The target is pyridoxamine 5'-phosphate oxidase from Mycobacteriales: MPELTSAQADEFLRGLHVGVLAIERKSNPPLAVPIWYDVDDAGNVVIGMGVDSLKGKLLRRAGRATFTVQREEPPYEYVSVEGSVTFGDPDRSVTERMAKRYLGDESGTAFMAGWSADGAMLVTLATEKVRSFVFTE

The starting minibinder has 66 residues: MLSREEKYKILMFAKQQYDPFEEFVKYVLKKKGKDSLYELTEEELDELLDLFQSNSSKFKRIAKVA

Structure prediction before any mutation:
């Protein structure tokens, strides 16, 4: 089955998608949630979330995650990233870029009017292992 | 003027990004006997959006007790 090149996978990841974040749990099936994300200059997946959220707590315990994006129209394709996670301080400019990318300029500005760093964090998922598939026929 | 869908999307993003707001939304939904933001009326969505945009200390205080 055809795979994307590294450059194609990076380009696909940078497209506008709702991704699925999957986080292992000790005694339960993995938590899998749809989530809005961005990609940093190094090609890593960046996700804003609450410090005390369930997904945040699970990520701190697991230290790693899987993240998958897909095309919902032909040609169907997906990119799945597996890697370690790191936790950073919230970043207003990163948050604003992400908000505007998903919501558009007007709604993104409306969101940023209420945003504050309190209780927020920025999670970076390293693109250590990439799996991809494209259905060309 | 923002559409209902735009208000909903802003609030969904705010829930993902910001713990005090996520906890406040849970509190509001519980008080109204509802399970999700999608069940709220547009007027209720307007009220939540206004509280978020005003950076109100009210939702921060409620979030701390949750």
């Amino acid at each position: 089955m055809p795979e994307l090149t590294s450059a194609q996978a990076d380009e696909f990841l940078r497209g506008l998608h709702v991704g699925v974040l999957a986080i292992e749990r000790k005694s339960n099936p993995p938590l899998a949630v749809p989530i809005w994300y961005d990609v940093d200059d190094a090609g890593n997946v960046v996700i804003g979330m609450g410090v005390d959220s369930l997904k945040g707590k699970l990520l701190r315990r697991a230290g790693r995650a899987t993240f998958t994006v897909q095309r919902e129209e032909p040609p169907y394709e997906y990119v799945s990233v597996e890697g370690s996670v790191t936790f950073g301080d919230p970043d207003r400019s990163v948050t604003e870029r992400m908000a505007k990318r998903y919501l558009g300029d007007e709604s993104g500005t409306a969101f940023m009017a209420g945003w504050s760093a309190d209780g927020a964090m920025l999670v970076t998922l390293a693109t250590e292992k990439v799996r991809s598939f494209v259905f060309t026929e | 003027m923002l559409s209902r869908e735009e208000k909903y999307k802003i609030l969904m993003f705010a829930k993902q990004q910001y713990d005090p707001f996520e906890e406040f939304v849970k509190y509001v939904l519980k008080k109204k006997g509802k399970d999700s933001l999608y069940e709220l009326t547009e007027e209720e969505l307007d009220e939540l959006l206004d509280l978020f945009q005003s950076n109100s200390s009210k939702f921060k205080r409620i979030a701390k007790v949750a």

The site combines target helices carrying M98, A99, L103 and F111, strands carrying I35, G48 and G50, and loops carrying W36, D52 and W115. All structures and outcomes here are computed, not measured. Each design mutates the template, meaning the best binder so far.

How does Q17E/D19S/K60P affect recognition of the target? Binder Q17 hydrogen-bonds to the target backbone at G48, and D19 at V51 and D52, whose negative charge lies close by. K60 grazes target S116 and D118.

Result: Predicted recognition is essentially unchanged, and the template stays. E17 and S19 bond instead to the target backbone at G50 and S53, so gains may offset losses.

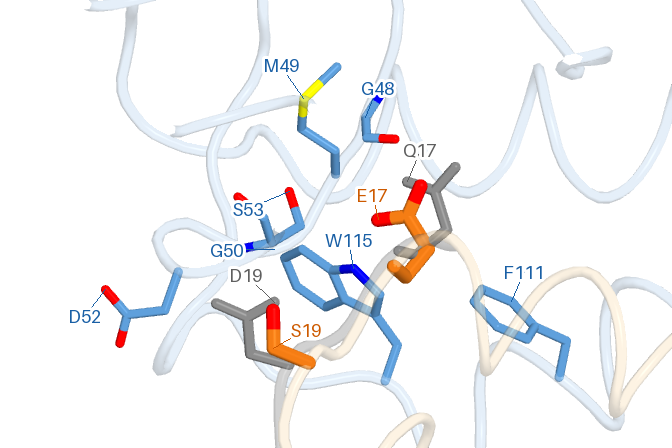
Q17E/D19S near target G48, D52 and S53, with old side chains gray, new ones orange and target residues blue. The close-ups each come from a single predicted structure, whose polar contacts are dashed; the text counts only contacts that most of the models share.

What does L2F do to binding? Binder L2, in the opening loop, rests against target E106.

Result: Improvement, as predicted, and this becomes the template. F2 also reaches target S107 and A110, so the larger ring probably covers more of that helix.

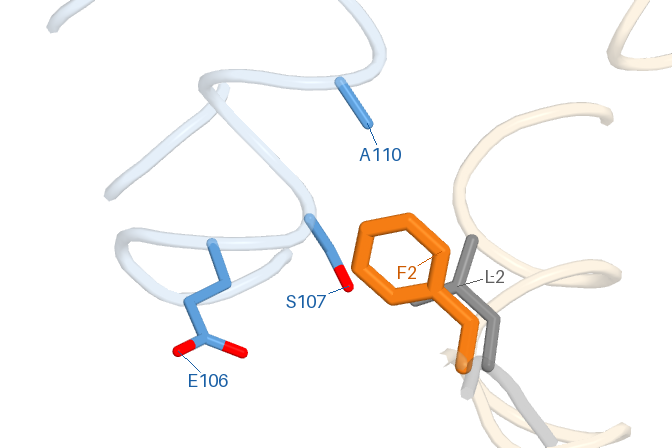
L2F beside target E106, S107 and A110.

Does the binder bind better with I10R/F13Y/F52K? In its first helix, I10 touches target S107, and F13 sits among target W36, M98, A99 and L103. Both meet target F111, as does F52 in the third helix.

Result: No, it is predicted to be far worse, with no reliable placement on the target. Charged and polar groups probably suit this hydrophobic patch poorly.

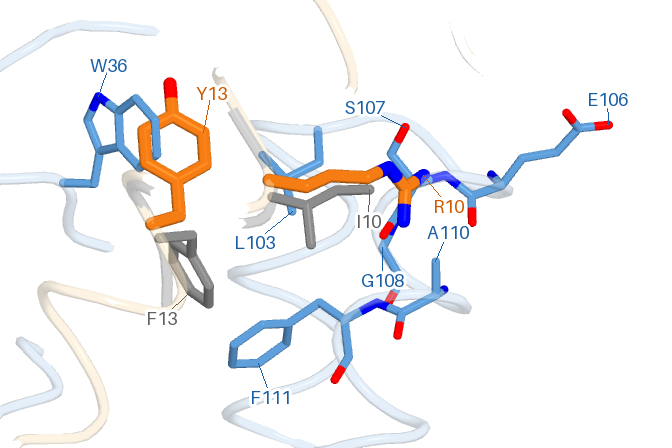
I10R/F13Y laid onto the template's pose, near target W36, L103 and F111.

What happens to recognition with K9Y/Y18W? Binder K9, in the first helix, brushes target W36 and L103. Loop residue Y18 touches target F111 and hydrogen-bonds to target W115 and the S116 backbone.

Result: Modelled recognition suffers. Y9 settles against target W36, while W18 trades the tyrosine's hydrogen bonds for bonding to the target's D118 backbone. That exchange may be unfavorable, though neither mutation is isolated.

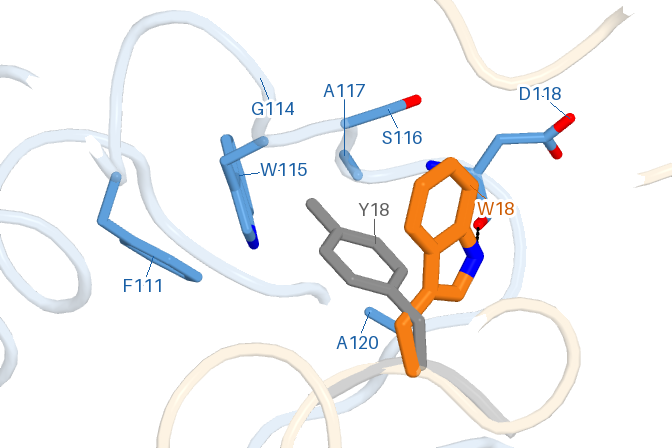
Y18W near target W115, S116 and D118.

Which word describes the effect of Y18F? It removes just the hydroxyl from the binder tyrosine that bonds to target W115 and S116.

Result: Decline, by prediction. F18 only skims target D118, suggesting that the hydroxyl holds the ring in place in this template.

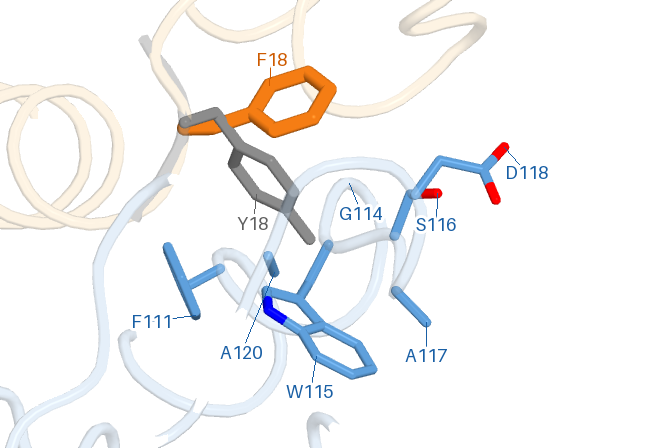
Y18F near target F111, W115 and D118.

Is binding stronger with Q53E? Binder Q53, in the third helix, hydrogen-bonds to the backbone of target A110.

Result: No, it is expected to be weaker. E53 loses that bond and hardly reaches the target, probably because glutamate cannot donate a hydrogen bond to a backbone carbonyl.

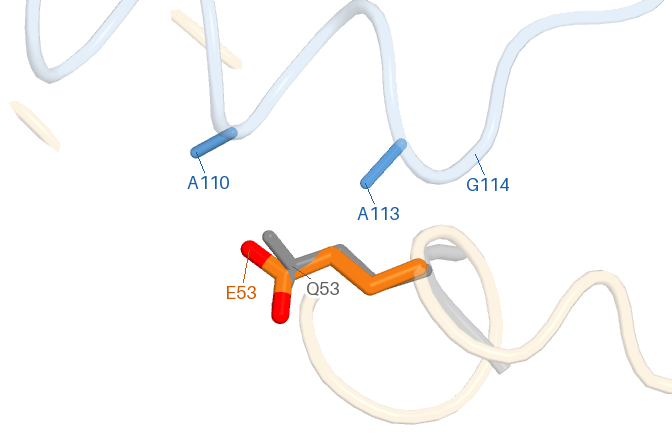
Q53E beside target A110, A113 and G114.

How does recognition respond to D19A/F52W/S57G? Binder D19, in the second helix, now bonds to the backbone of target S53. F52 lies against target F111 and G114, while S57, in the fourth helix, makes no lasting contact.

Result: Predicted recognition improves, and all three mutations enter the template. A19 touches target D52 and S53, while W52 adds target W115 and bonds to the F111 backbone. The indole's NH and the removal of an acid near target D52 could both help.

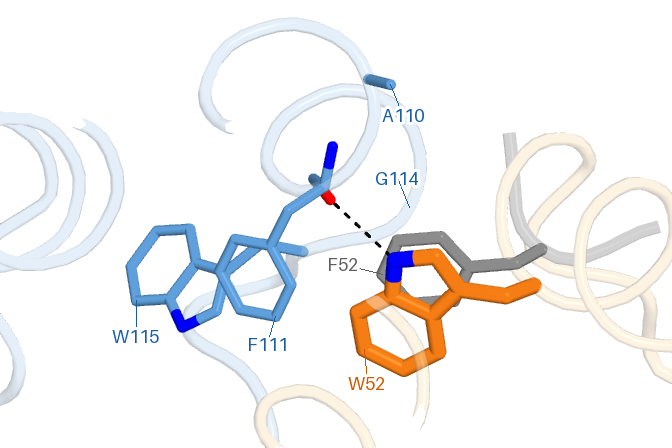
F52W beside target F111, G114 and W115.

What is the verdict on F13H/A14Y? Binder F13 nestles among target W36, M98, A99 and F111, and its neighbor A14 also meets F111.

Result: Decline, and a large one in the prediction, with no dependable bound arrangement. Histidine may be too polar here, or tyrosine too bulky.

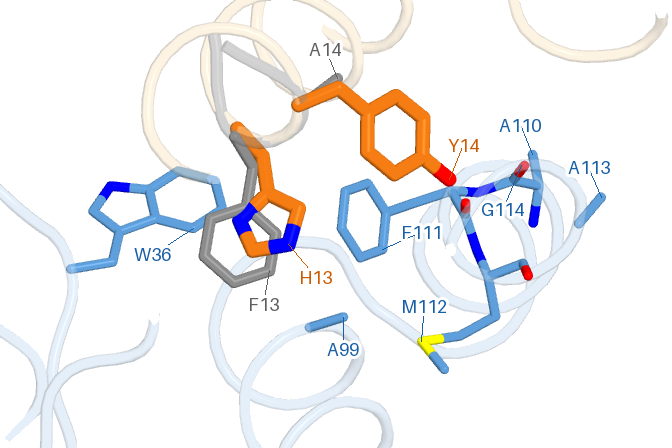
F13H/A14Y laid onto the template's pose, near target W36, A99 and F111.

Does Q17M make a better binder? Binder Q17, ending the first helix, touches target G48, F111 and W115, and hydrogen-bonds to G48, G50 and W115.

Result: Yes, computed binding is better, and M17 joins the template. It gives up the hydrogen bonds, keeps the packing and adds target T95. A flexible nonpolar chain seems to suit this aromatic-lined space.

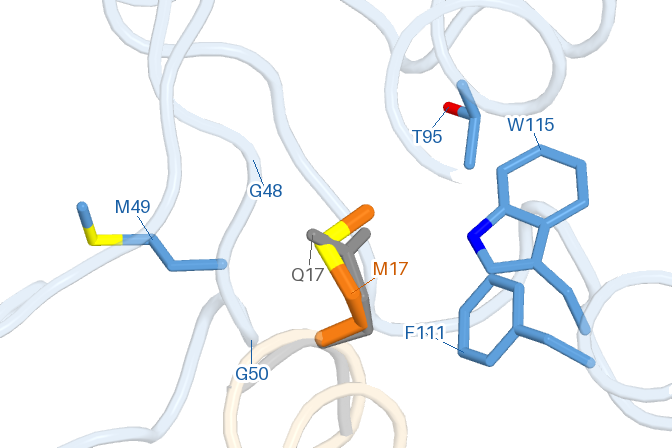
Q17M among target G48, T95, F111 and W115.

What does E39Q mean for recognition? Binder E39 sits in a loop with no persistent target contact.

Result: Predicted recognition looks the same, and the template keeps E39. Q39 also stays clear of the target, which likely explains why.

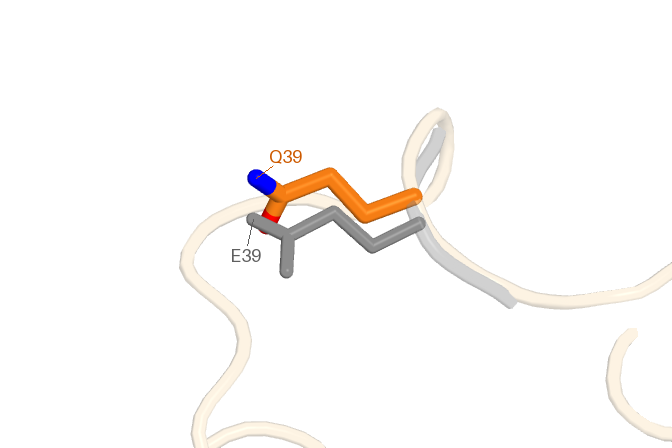
E39Q, with no target residue near enough to draw.

How would you sum up F13Y/A14G/M17R? All three binder positions touch target F111, with F13 also against W36 and M17 against W115.

Result: Decline, predicted to be steep, and the binder's position becomes uncertain. Burying a hydroxyl or a charge could be costly, and glycine may loosen the helix.

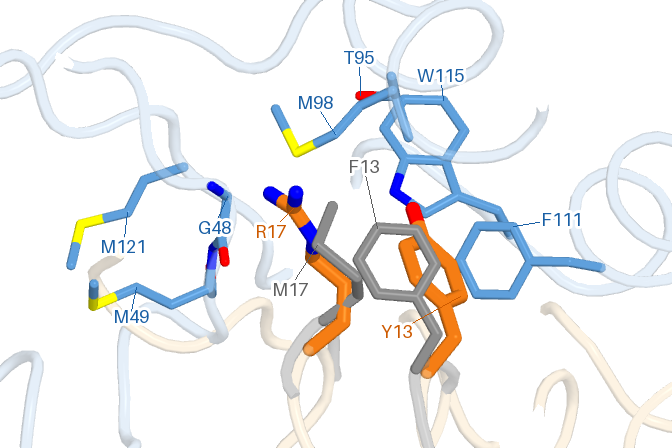
F13Y/M17R laid onto the template's pose, near target T95, M98 and F111.

Is the target held more tightly with M17Y/Q53L? Binder M17 contacts target G48, T95, F111 and W115, while Q53 bonds to target A110 and touches A113.

Result: No, modelled binding is far worse. Y17 keeps methionine's neighbors, and L53 touches target A110 without a hydrogen bond. The lost bond or crowding by the rigid ring may be responsible.

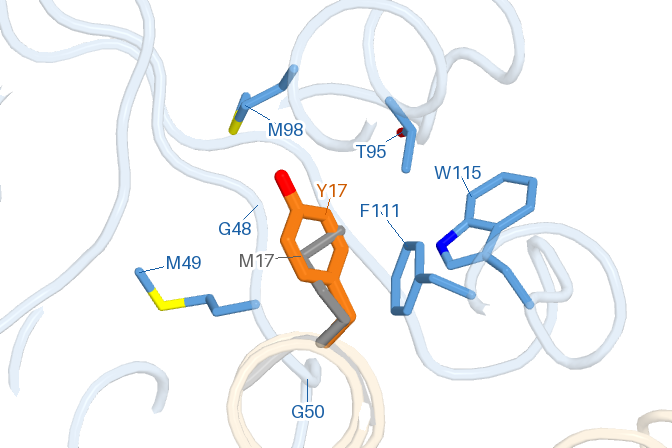
M17Y among target G48, T95, F111 and W115.

How well is the target recognized with E6L/F13Y/A14F? In the binder's first helix, E6 grazes target S107, while F13 and A14 lie against target F111.

Result: Predicted recognition suffers greatly, leaving no trustworthy contacts to inspect. Enlarging both 13 and 14 may overfill the space around target F111.

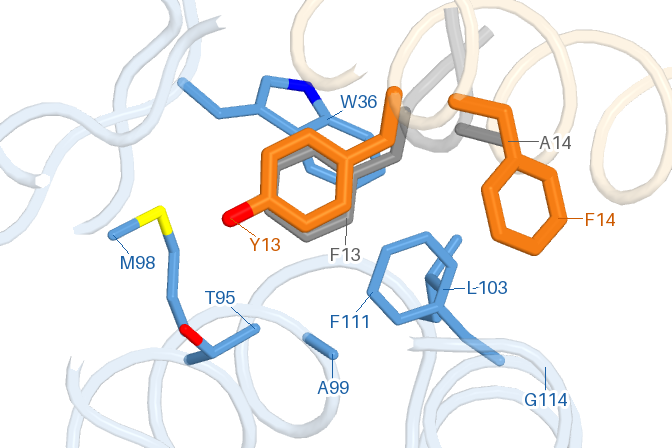
F13Y/A14F near target W36, M98 and F111.

What verdict fits E47D? Binder E47, in the third helix, has no regular partner on the target.

Result: Neutral, as computed, so the template stands. D47 has no partner either, and shortening this acid probably matters little.

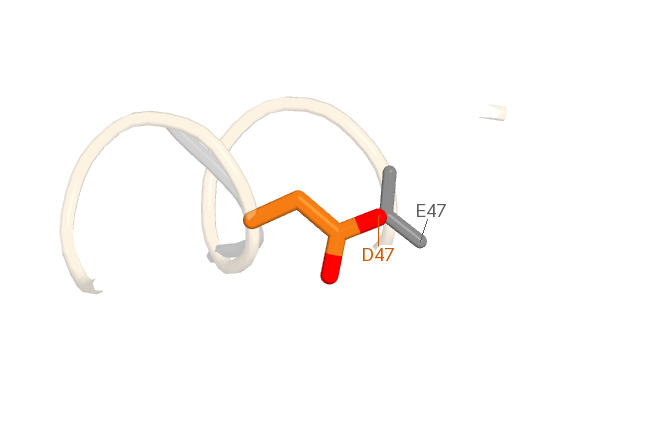
E47D, with no target residue within drawing range.

Does K9I/F13I/A14I strengthen binding? Binder K9 lightly touches target W36 and L103, F13 occupies the hydrophobic patch, and A14 meets target F111.

Result: No, binding is predicted to be much weaker, and no convincing complex emerges. Branched isoleucine may fit poorly in place of a flat ring or a small methyl group.

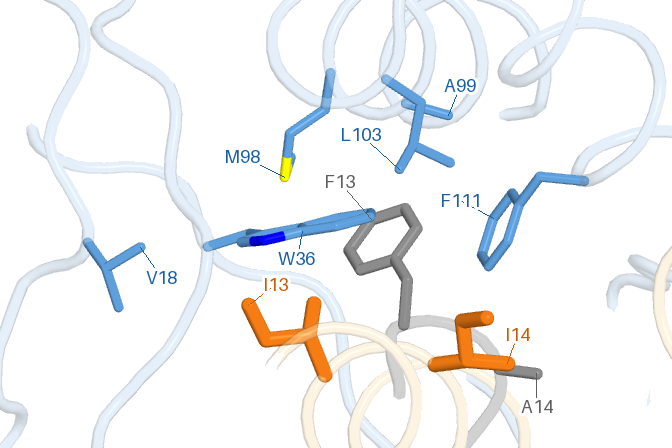
F13I/A14I near target W36, A99 and F111.

What effect does M17E have on recognition? Binder M17 lies among target G48, T95, F111 and W115.

Result: Computed recognition suffers. E17 loses target T95 and W115, and its charge is probably less welcome here than methionine's nonpolar chain.

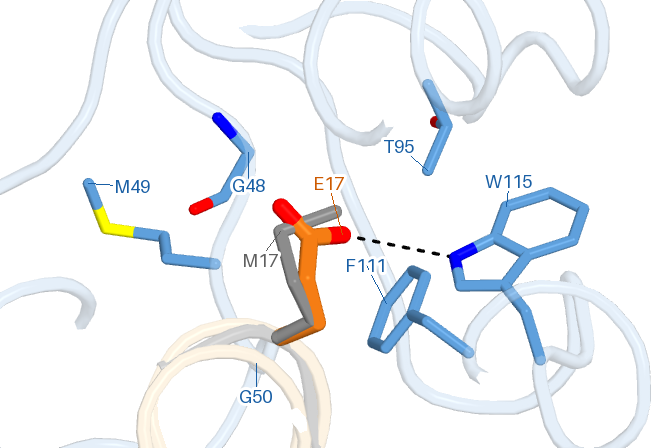
M17E among target G48, T95, F111 and W115.

What follows from E6D/I10R/Q53E? Binder E6 brushes target S107, I10 covers target L103, S107 and F111, and Q53 bonds to target A110.

Result: Decline, predicted to be severe. Binder R10 and A14 both lose target F111, and E53 loses its hydrogen bond. Q53E already hurts on its own, and arginine likely adds to the damage by disturbing hydrophobic packing.

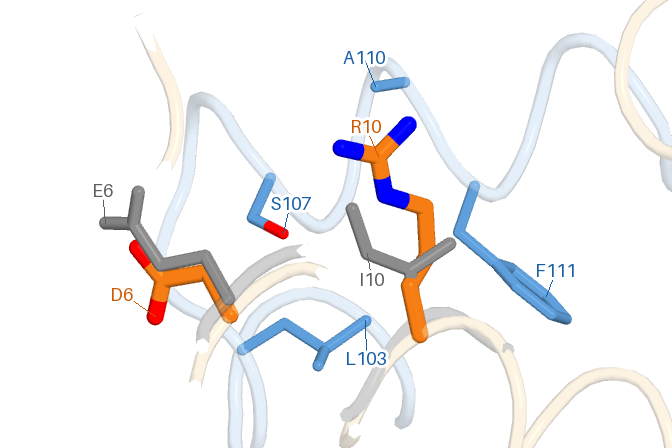
E6D/I10R near target L103, S107, A110 and F111.

Does the binder do better with K7M/Y18S? Binder K7, in the first helix, has no lasting contact, and Y18 by now only skims target G50, D118 and G119.

Result: Yes, predicted binding is better, and both mutations are kept. M7 stays off the target, S18 grazes target G50, and binder K60 loses a salt bridge to target D118. These contacts do not explain the gain.

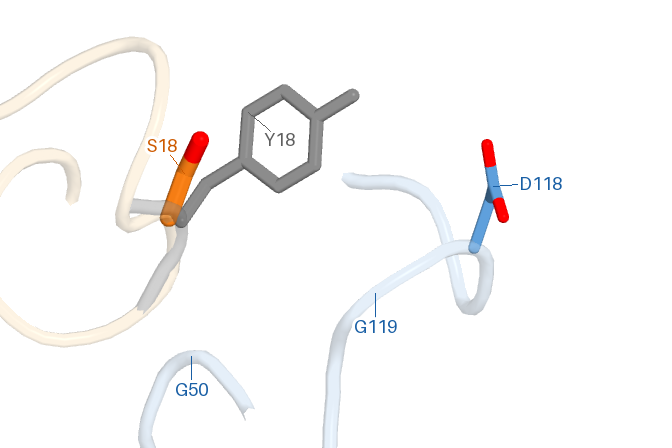
Y18S near target G50, D118 and G119.

The best design, predicted to bind far better than the start, carries L2F/K7M/Q17M/Y18S/D19A/F52W/S57G: MFSREEMYKILMFAKQMSAPFEEFVKYVLKKKGKDSLYELTEEELDELLDLWQSNSGKFKRIAKVA

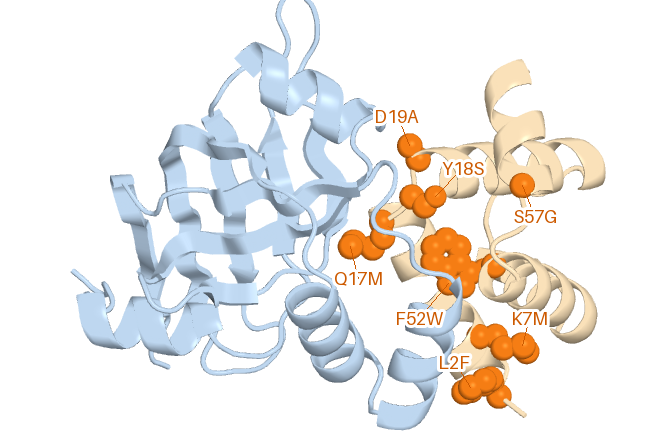
The whole final complex, with the target pale blue, the binder pale orange and side chains that differ from the start as orange spheres.

What, then, does this target want? The predictions favor a hydrophobic face around target F111, built from binder I10, F13, a small A14, a flexible M17 and W52, with F2 extending along the target helix. They also favor hydrogen bonds to the target backbone, from binder Q16 to W36 and G48, from W52 to F111, and from Q53 to A110. Small residues suit binder positions 18 and 19 in the best design, though both arrive with other mutations, and tyrosine beats phenylalanine at 18 while it still bonds to the target.

The predictions argue against glutamate in place of M17 or Q53. Every design that replaces I10, F13 or A14 also fares far worse, although those positions only ever change in combination with others.